Scientist: The target is a lipolytic protein from Bifidobacterium, with this sequence: MLIFPKHSRIVFVGDSITDAGRDRTAFPGGWGYGNGYVNALHNLLTAVYPDRALCTINSGVSGNDIVEMAERWQRDVIDLNPDYVSVMIGVNDAWRYFDGPLWQARLNTVDEFECIYDDLLDRTRREAPNLKGLIVMRPFMFEPNPADQMRAKIEEFAAASRRVAERHDAIFVDTQAAVDHWLTQLHGCLASQDRVHPYERGAMIIARSWCQSVGFDWNRTDFDD

The starting design is an 89-residue minibinder: MAITKEDLLKALEKLYKEYKKAVKKGEFKTSKIDEFLEELKEELKKIPDDEVINDHFSVIKKIAKRKKKDEDDLAIMGQLLEHILIELK

Structure prediction before any mutation:
Amino acid sequence: MLIFPKHSRIVFVGDSITDAGRDRTAFPGGWGYGNGYVNALHNLLTAVYPDRALCTINSGVSGNDIVEMAERWQRDVIDLNPDYVSVMIGVNDAWRYFDGPLWQARLNTVDEFECIYDDLLDRTRREAPNLKGLIVMRPFMFEPNPADQMRAKIEEFAAASRRVAERHDAIFVDTQAAVDHWLTQLHGCLASQDRVHPYERGAMIIARSWCQSVGFDWNRTDFDD
Amino acid sequence: MAITKEDLLKALEKLYKEYKKAVKKGEFKTSKIDEFLEELKEELKKIPDDEVINDHFSVIKKIAKRKKKDEDDLAIMGQLLEHILIELK
Repeated sequence: MLIFPKHSRIVFVGDSITDAGRDRTAFPGGWGYGNGYVNALHNLLTAVYPDRALCTINSGVSGNDIVEMAERWQRDVIDLNPDYVSVMIGVNDAWRYFDGPLWQARLNTVDEFECIYDDLLDRTRREAPNLKGLIVMRPFMFEPNPADQMRAKIEEFAAASRRVAERHDAIFVDTQAAVDHWLTQLHGCLASQDRVHPYERGAMIIARSWCQSVGFDWNRTDFDD
Repeated sequence: MAITKEDLLKALEKLYKEYKKAVKKGEFKTSKIDEFLEELKEELKKIPDDEVINDHFSVIKKIAKRKKKDEDDLAIMGQLLEHILIELK
């Protein structure tokens, strides 16, 4: 059973994978939700659950690591009066270790990432009066080899994300498990050019994983009384 | 006679377009935000009062009161306007 009550406001926050090229000038819908998993979810929830009139909001910002996301948390999460917050963050925290020898602005440690993440979720429970739940999405990579250096680094931040989710009794969306399962059948180049940013095909894999974690019913035929 | 969803959508698109032009020129004034909100409020009066629509509009008003706004603020307001339309039955 879908966990979201009628009229729930669901705020999606994260980086470029959440932002997904959303057109800040579009009205209504369409490209205003980008071409990623948030747009897919907006369409799926509206198509299957029109009677629940769910309010999805895309607050993703390209390039964010957890520090940059935290700096805008009041504006882009708390002020939106959410019933649910769905967070996906960590790929850029990991990627900074591989961007080049001159990237010295900031390398977030896994411990710093976990601490900031924990503080953000704790703050959300205190300051968002209508909050009913938290959803934490595992940062992922379209790379089947777990010994790949970048994949292994992402797994450190993914483990921290899982610990934070457990500590806050959040729903954990295991995006990487869905990605890995899919990669047993098709080459990753069909889902993403750079193993990080999905095409629409890859975005649907992520959206499906989210749906499974929140009780989405693909076979729904009747609306609620 | 109540207005249609299409009539409301057209009115909101026009208001949003005018608001967006002011923001892009960098000559944005708080009076343009106030004009947008007043016109939106007047259009919403043409339908029966609705607690959920009022809640979406309250978030739009909160964003509109920010001292400095940018394209991300406008985008969120646009997403909320879509959800006001979804509540129109």

How does it sit?

Colleague: Every structure and binding effect we discuss is computed, not measured. The binder uses mainly helices 3 and 4. Its Asp55 pairs with target Arg9, its Asp70 and Asp73 with target Arg75, and its Arg66 with target Asp79. Binder Val59, Ile76 and Leu80 cover a patch around target Ile57 and Leu80, while helix 1 reaches target Phe27.

Scientist: Binder Asp72 forms salt bridges with target Arg22 and Arg24, and binder Glu82 touches target Pro28 and hydrogen-bonds to Gly29 and His42. Would p.Asp72Asn/p.Glu82Phe be a gain or a loss for binding?

Colleague: A predicted gain, and both edits carry forward. Asn72 hydrogen-bonds to target Arg24, while Phe82 lies against target Gly30, Trp31 and His42. Burying a ring may repay the lost polar contacts, though either edit could be responsible.

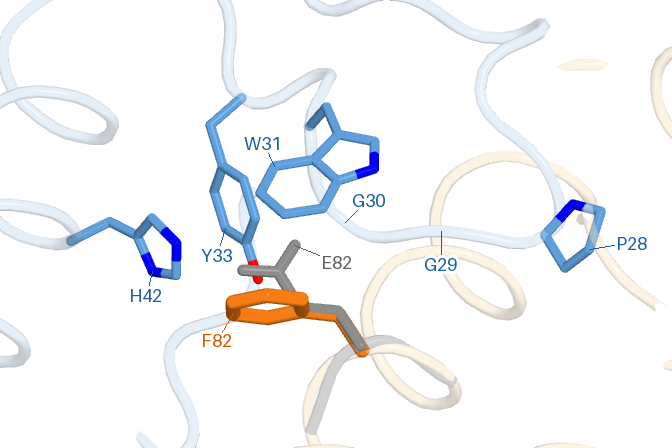
Binder p.Glu82Phe near target Gly30, Trp31 and His42, with the old side chain gray, the new one orange and target residues blue. Only one of the repeated predictions is pictured each time, with dashes for its possible hydrogen bonds; the text goes by what most predictions agree on, which may be fewer bonds.

Scientist: Should p.Ile33Arg/p.Gln79Arg be considered a gain-of-binding variant? Binder Ile33 makes no lasting contact, while Gln79 meets target Tyr33, Ile57 and Asn58.

Colleague: No, it is predicted to lose binding. Arg79 turns to the backbone of target Pro28, Gly29 and Trp31, and binder Ile76 leaves target Ile57. Arginine may be too long for the glutamine's niche.

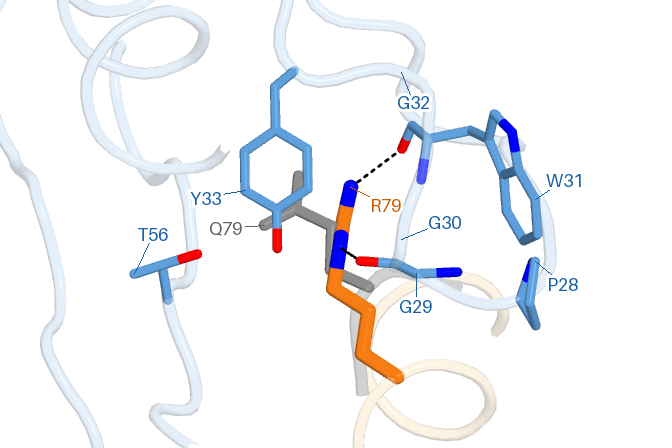
Binder p.Gln79Arg with target Pro28, Gly29, Trp31 and Tyr33.

Scientist: Binder Val59 rests on target Leu80, and binder Gly78 grazes target Phe27, Pro28 and Gly29. Would p.Val59Arg/p.Gly78Tyr outcompete the best design so far?

Colleague: No, it would be expected to lose by a wide margin. No reliable bound arrangement emerges. Both edits add bulk facing the target, so crowding is a possible cause.

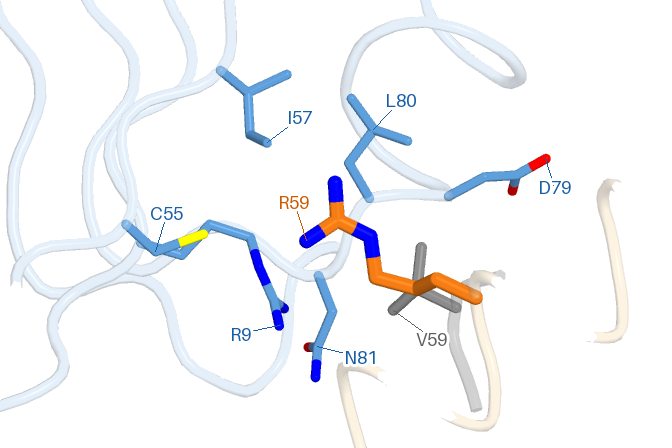
Binder p.Val59Arg, laid onto the earlier pose, near target Leu80 and Asn81.

Scientist: Is p.Tyr19Phe/p.Leu80Ala a gain or a loss? Binder Tyr19 touches target Phe27, and binder Leu80 touches target Ile57.

Colleague: A large predicted loss. The binder shifts, with Phe19 still against target Phe27 but Ala80 out of steady contact. Shortening the leucine probably removes useful nonpolar packing, though the lost tyrosine hydroxyl could also matter.

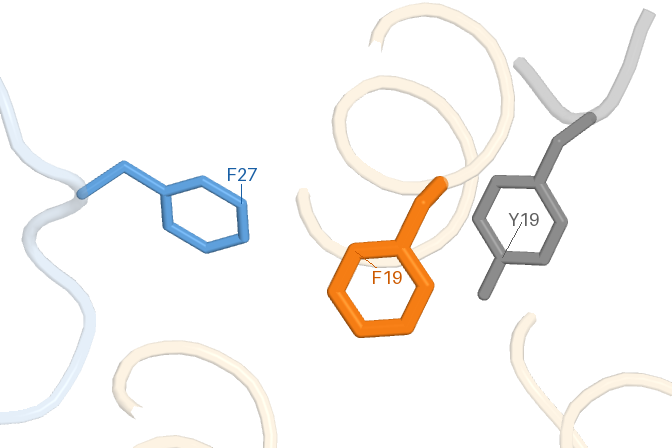
Binder p.Tyr19Phe beside target Phe27, with the old binder laid onto the new pose.

Scientist: Binder Lys62 leans on target Asp79, and binder Glu87 hydrogen-bonds to target His7. Does p.Lys62Arg/p.Glu87Asp count as a gain of binding?

Colleague: Yes, it gains predicted binding, and both edits stay. Arg62 hydrogen-bonds to target Asn81 and the Asp79 backbone, while Asp87 only brushes target His7. Arginine's branched tip can bridge neighboring acceptors, which may help, as may new helix 1 contacts with target Thr25 and Phe27.

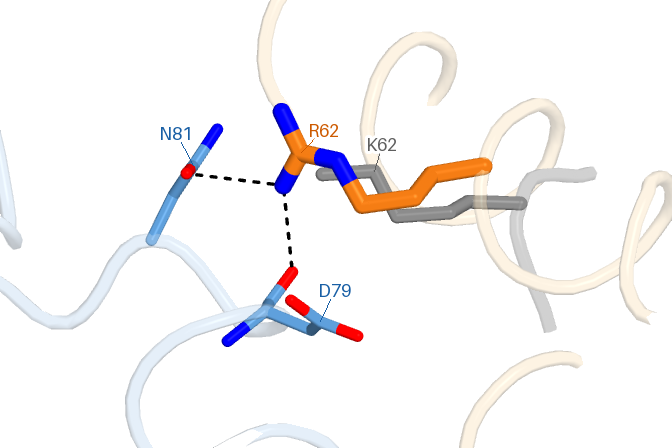
Binder p.Lys62Arg with target Asp79 and Asn81.

Scientist: Would p.Glu71Asn/p.Asp73Tyr outcompete that design? Binder Glu71 lies against target Arg24, and binder Asp73 pairs with target Arg75.

Colleague: No, it is predicted to fall far behind. The binder repositions, Asn71 hardly reaches target Arg24, and Tyr73 rests on target Arg75. Ring packing may be a poor substitute for the salt bridge, and both edits remove negative charge near arginines.

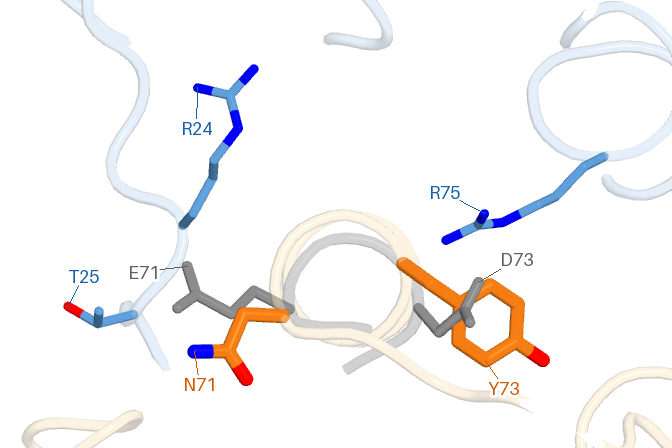
Binder p.Glu71Asn/p.Asp73Tyr with target Arg24, Thr25 and Arg75.

Scientist: And p.Asp73Tyr/p.Phe82Ile, gain or loss? Besides that same aspartate, it replaces binder Phe82, now against target Phe27, Pro28 and Gly29.

Colleague: A large computed loss, with no trustworthy placement. Suspicion falls again on losing the bridge to target Arg75, although neither variant changes binder Asp73 alone.

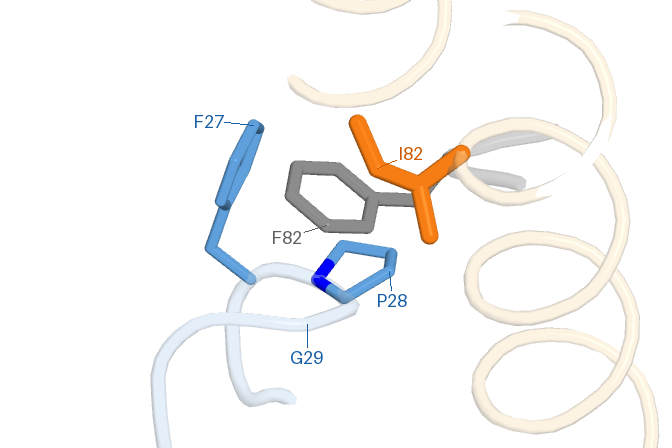
Binder p.Phe82Ile with target Phe27, Pro28 and Gly29.

Scientist: Binder Ala75 touches target Arg24, and binder Ile76 touches target Leu80. Should p.Ala75Glu/p.Ile76Glu be considered a gain-of-binding variant?

Colleague: No, predicted binding drops sharply, and the binder's position becomes uncertain. A carboxylate pressed against leucine would give up water without gaining a partner, which could explain it.

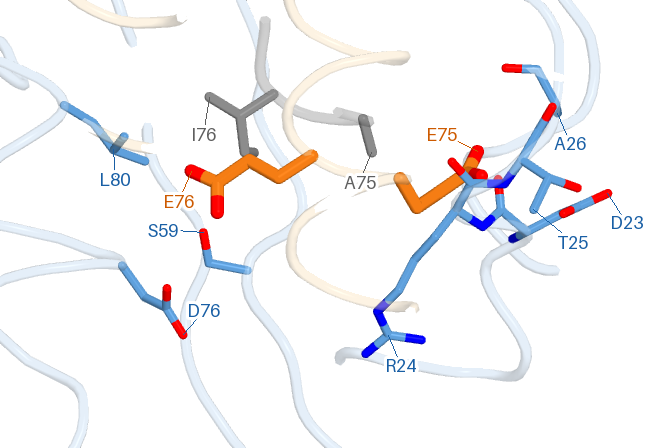
Binder p.Ala75Glu/p.Ile76Glu, laid onto the earlier pose, near target Arg24, Asp76 and Leu80.

Scientist: Would p.Val59Thr/p.Leu80Asp beat the best design so far? Binder Val59 contacts target Leu80 and Asn81, and binder Leu80 contacts target Arg9 and Ile57.

Colleague: No, it is expected to lose heavily, and no convincing complex forms in the prediction. Both edits make nonpolar contacts more polar, and the nearby target Arg9 apparently cannot compensate.

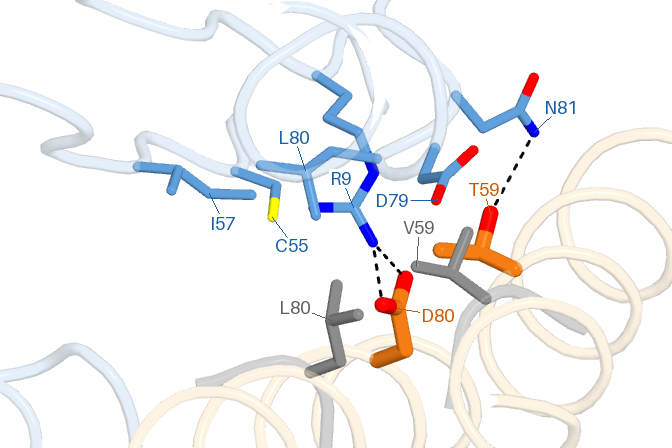
Binder p.Val59Thr/p.Leu80Asp with target Arg9, Ile57, Leu80 and Asn81.

Scientist: Binder His56 hydrogen-bonds to target Arg9, and both it and binder His83 touch target Cys55. Would p.His56Asp/p.His83Gln be a gain or a loss?

Colleague: A predicted gain, and both edits are kept. Asp56 forms a salt bridge with target Arg9, and Gln83 hydrogen-bonds to the target's Ala53 backbone while still touching Cys55. The binder shifts, bringing its Tyr19, Lys20 and Val23 onto target Phe27 in place of its Leu9 and Leu12. Better charge pairing, the hydrogen bond and the new seating may all contribute.

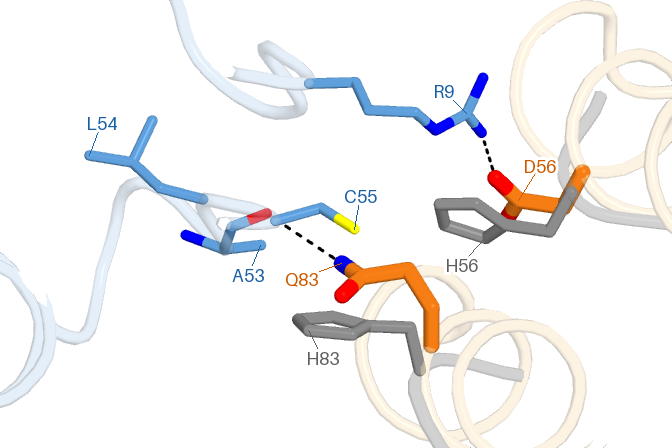
Binder p.His56Asp/p.His83Gln with target Arg9, Ala53 and Cys55.

Scientist: Is p.Ala75Gly/p.Ile86Glu a gain-of-binding variant? Binder Ala75 now sits on target Thr25, and binder Ile86 on target Ala53.

Colleague: No, modelled binding weakens. Gly75 only skims target Arg24 and Ala26, and Glu86 finds no steady partner. Lost nonpolar packing is a likely cause, and glycine may also loosen the helix.

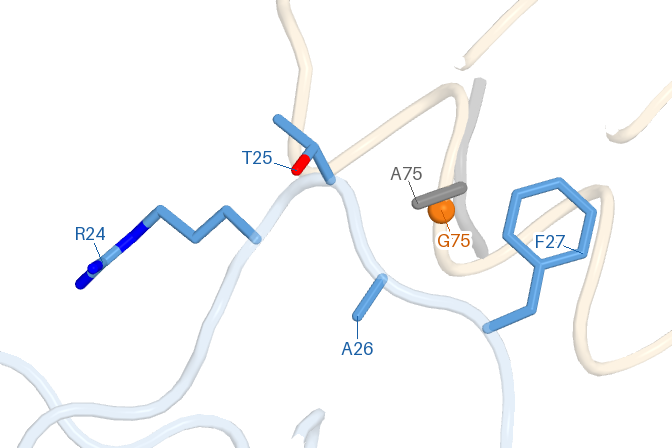
Binder p.Ala75Gly with target Arg24, Thr25 and Ala26.

Scientist: Binder Arg66 pairs with target Asp79 and hydrogen-bonds to the backbone of target Arg75, despite their like charges. Would p.Arg66Gln/p.Ala75Tyr, which also replaces the alanine on target Thr25, outcompete the best design so far?

Colleague: No, it is predicted to lose. Gln66 scarcely reaches target Arg75, while Tyr75 spreads over target Arg24, Ala26 and Pro28. That packing seems not to repay the lost salt bridge and the reduced helix 1 contact with target Phe27.

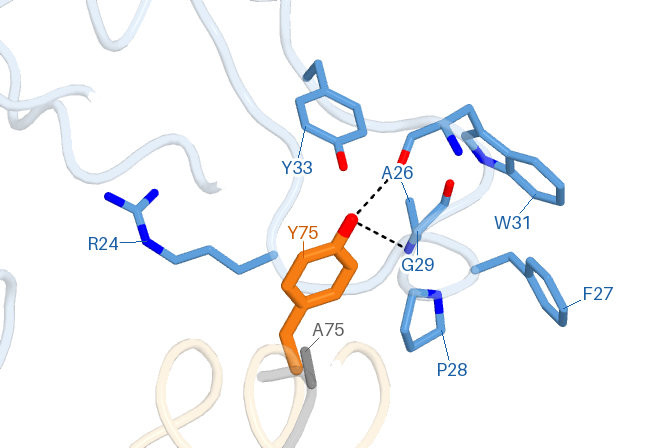
Binder p.Ala75Tyr with target Arg24, Ala26 and Pro28.

Scientist: Neither Leu8 nor Leu81 of the binder steadily touches the target now. Is p.Leu8Ile/p.Leu81Ile a gain or a loss?

Colleague: Neither one, by prediction, so the leucines stay. The isoleucines make no lasting contact either, and such similar side chains presumably leave the fold intact.

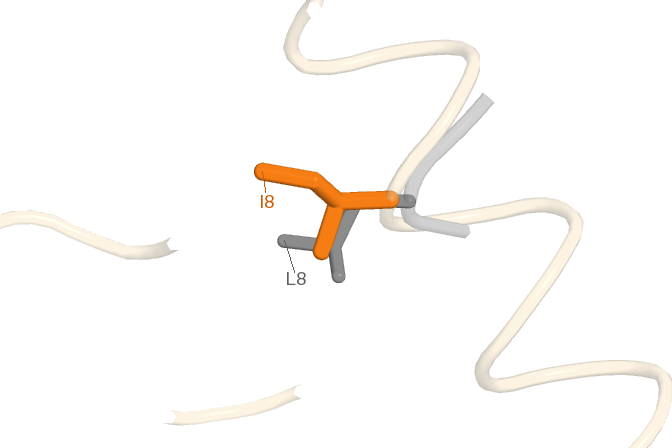
Binder p.Leu8Ile, with no target residue close enough to draw.

Scientist: Binder Glu71 rests on target Thr25, and binder Gly78 just grazes target Phe27. Should p.Glu71Ala/p.Gly78Ala count as a gain of binding?

Colleague: No, it loses predicted binding. Ala78 meets target Pro28, but Ala71 makes only glancing contact, and binder Ala75 leaves target Thr25. Even a methyl group at 78 may nudge the target loop away, or the glutamate may be missed.

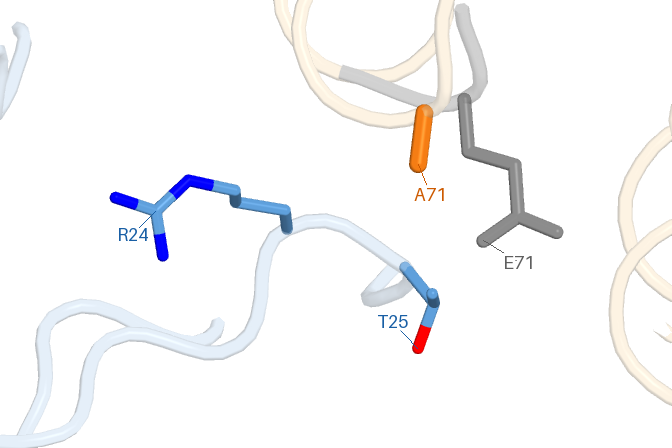
Binder p.Glu71Ala with target Arg24 and Thr25.

Scientist: Would p.Lys20Tyr/p.Asn72Trp outcompete the best design so far? Binder Lys20 touches target Phe27, while binder Asn72 hydrogen-bonds to target Arg22 and lies against Arg24.

Colleague: Plausibly not; they look evenly matched in the prediction, and neither edit is kept. Tyr20 stays on target Phe27, and Trp72 covers target Arg22, Arg24 and Ile57. The extra packing may merely offset the lost hydrogen bond.

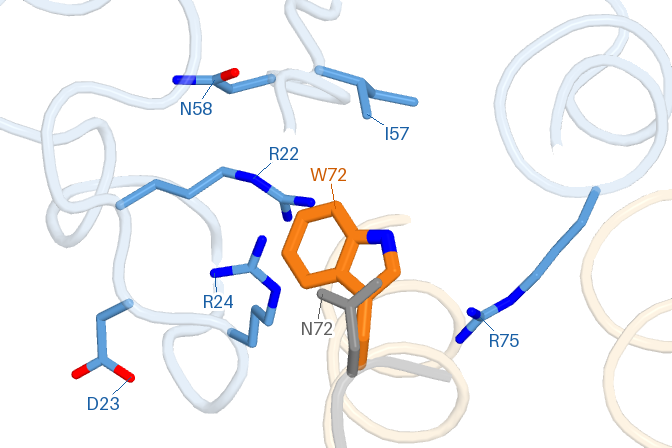
Binder p.Asn72Trp with target Arg22, Arg24 and Ile57.

Scientist: Binder Asp55 pairs with target Arg9 and hydrogen-bonds to Asn81 and Asn130, while binder Phe82 now only brushes target Pro28. Would p.Asp55Glu/p.Phe82Arg be a gain or a loss?

Colleague: A large predicted loss. Glu55 keeps only the bond to target Asn81, and Arg82 touches target Gly29. The longer acid probably fits that polar network poorly despite its unchanged charge, though the arginine may share the blame.

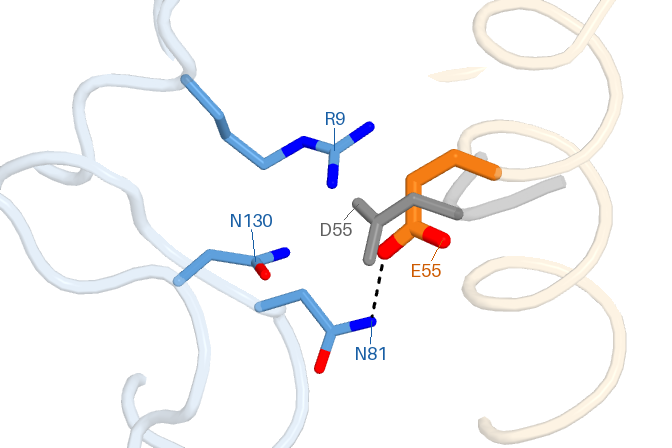
Binder p.Asp55Glu with target Arg9, Asn81 and Asn130.

Scientist: Is p.Leu80Met/p.Gln83Val a gain-of-binding variant? Binder Leu80 lightly touches target Arg9 and Cys55, and binder Gln83 meets target Cys55 and the Ala53 backbone.

Colleague: No, computed binding falls steeply, with no dependable docking position. Valine cannot make glutamine's side-chain hydrogen bond and suits helices less well, which may matter, but the methionine's part is unresolved.

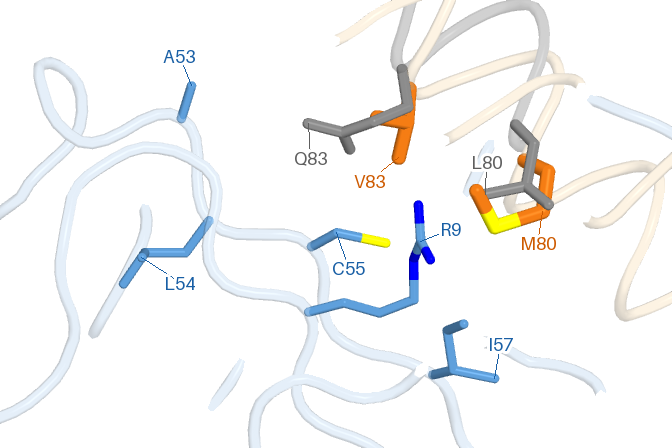
Binder p.Leu80Met/p.Gln83Val with target Arg9, Ala53, Cys55 and Ile57.

Scientist: Binder Val52 rests on target His7, and binder Phe82 skims target Pro28. Would p.Val52Met/p.Phe82Tyr beat the best design so far?

Colleague: No, it is expected to lose. Met52 still touches target His7, and Tyr82 has no steady partner. These small contact changes don't explain the result.

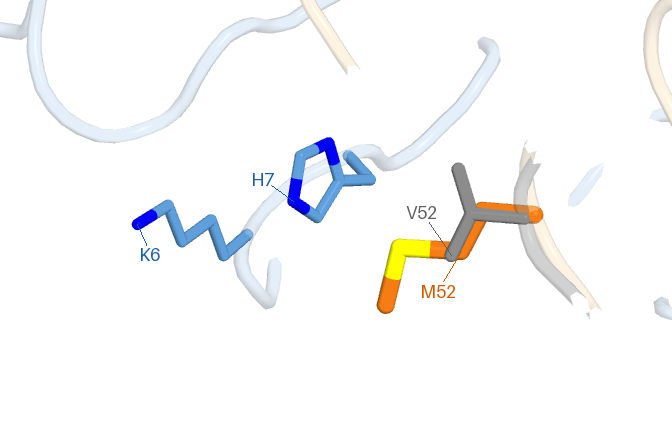
Binder p.Val52Met with target Lys6 and His7.

Scientist: Which design comes out best overall?

Colleague: The one carrying p.His56Asp/p.Lys62Arg/p.Asp72Asn/p.Glu82Phe/p.His83Gln/p.Glu87Asp. It is predicted to bind far better than the start, with a confidently modelled interface. Its sequence is: MAITKEDLLKALEKLYKEYKKAVKKGEFKTSKIDEFLEELKEELKKIPDDEVINDDFSVIKRIAKRKKKDENDLAIMGQLLFQILIDLK

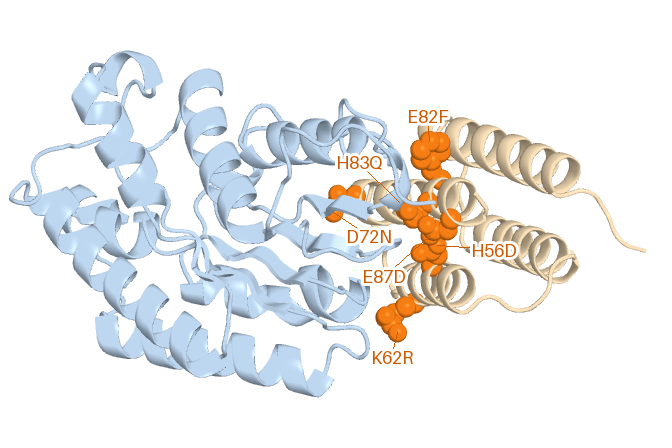
The whole final complex, with the target pale blue, the binder pale orange and side chains that differ from the start as orange spheres.

Scientist: So what does this target want from a binder?

Colleague: The edits come in pairs, so preferences at single positions are inferences. The predictions favor short acids facing target arginines: binder Asp55 and Asp56 at target Arg9, and binder Asp70 and Asp73 at target Arg75. They favor binder arginines at 62 and 66 around target Asp79, and binder glutamines at 79 and 83 to hydrogen-bond to the target backbone at Thr56 and Ala53.

Between those anchors, they favor keeping binder Val59, Ile76, Leu80 and Ile86 nonpolar, and Ala75 and Gly78 small, with helix 1 gathered around target Phe27. Phenylalanine is the best-supported choice at binder 82, although its final contact is slight, while binder 20 and 72 accept aromatic rings without evident benefit.

They argue against breaking the salt bridges to target Arg9, Arg75 and Asp79, putting charge into the nonpolar positions, and adding bulk at binder 75 or 78. Matching a charge or adding a contact seems to help only when the side chain also has the length and shape to fit.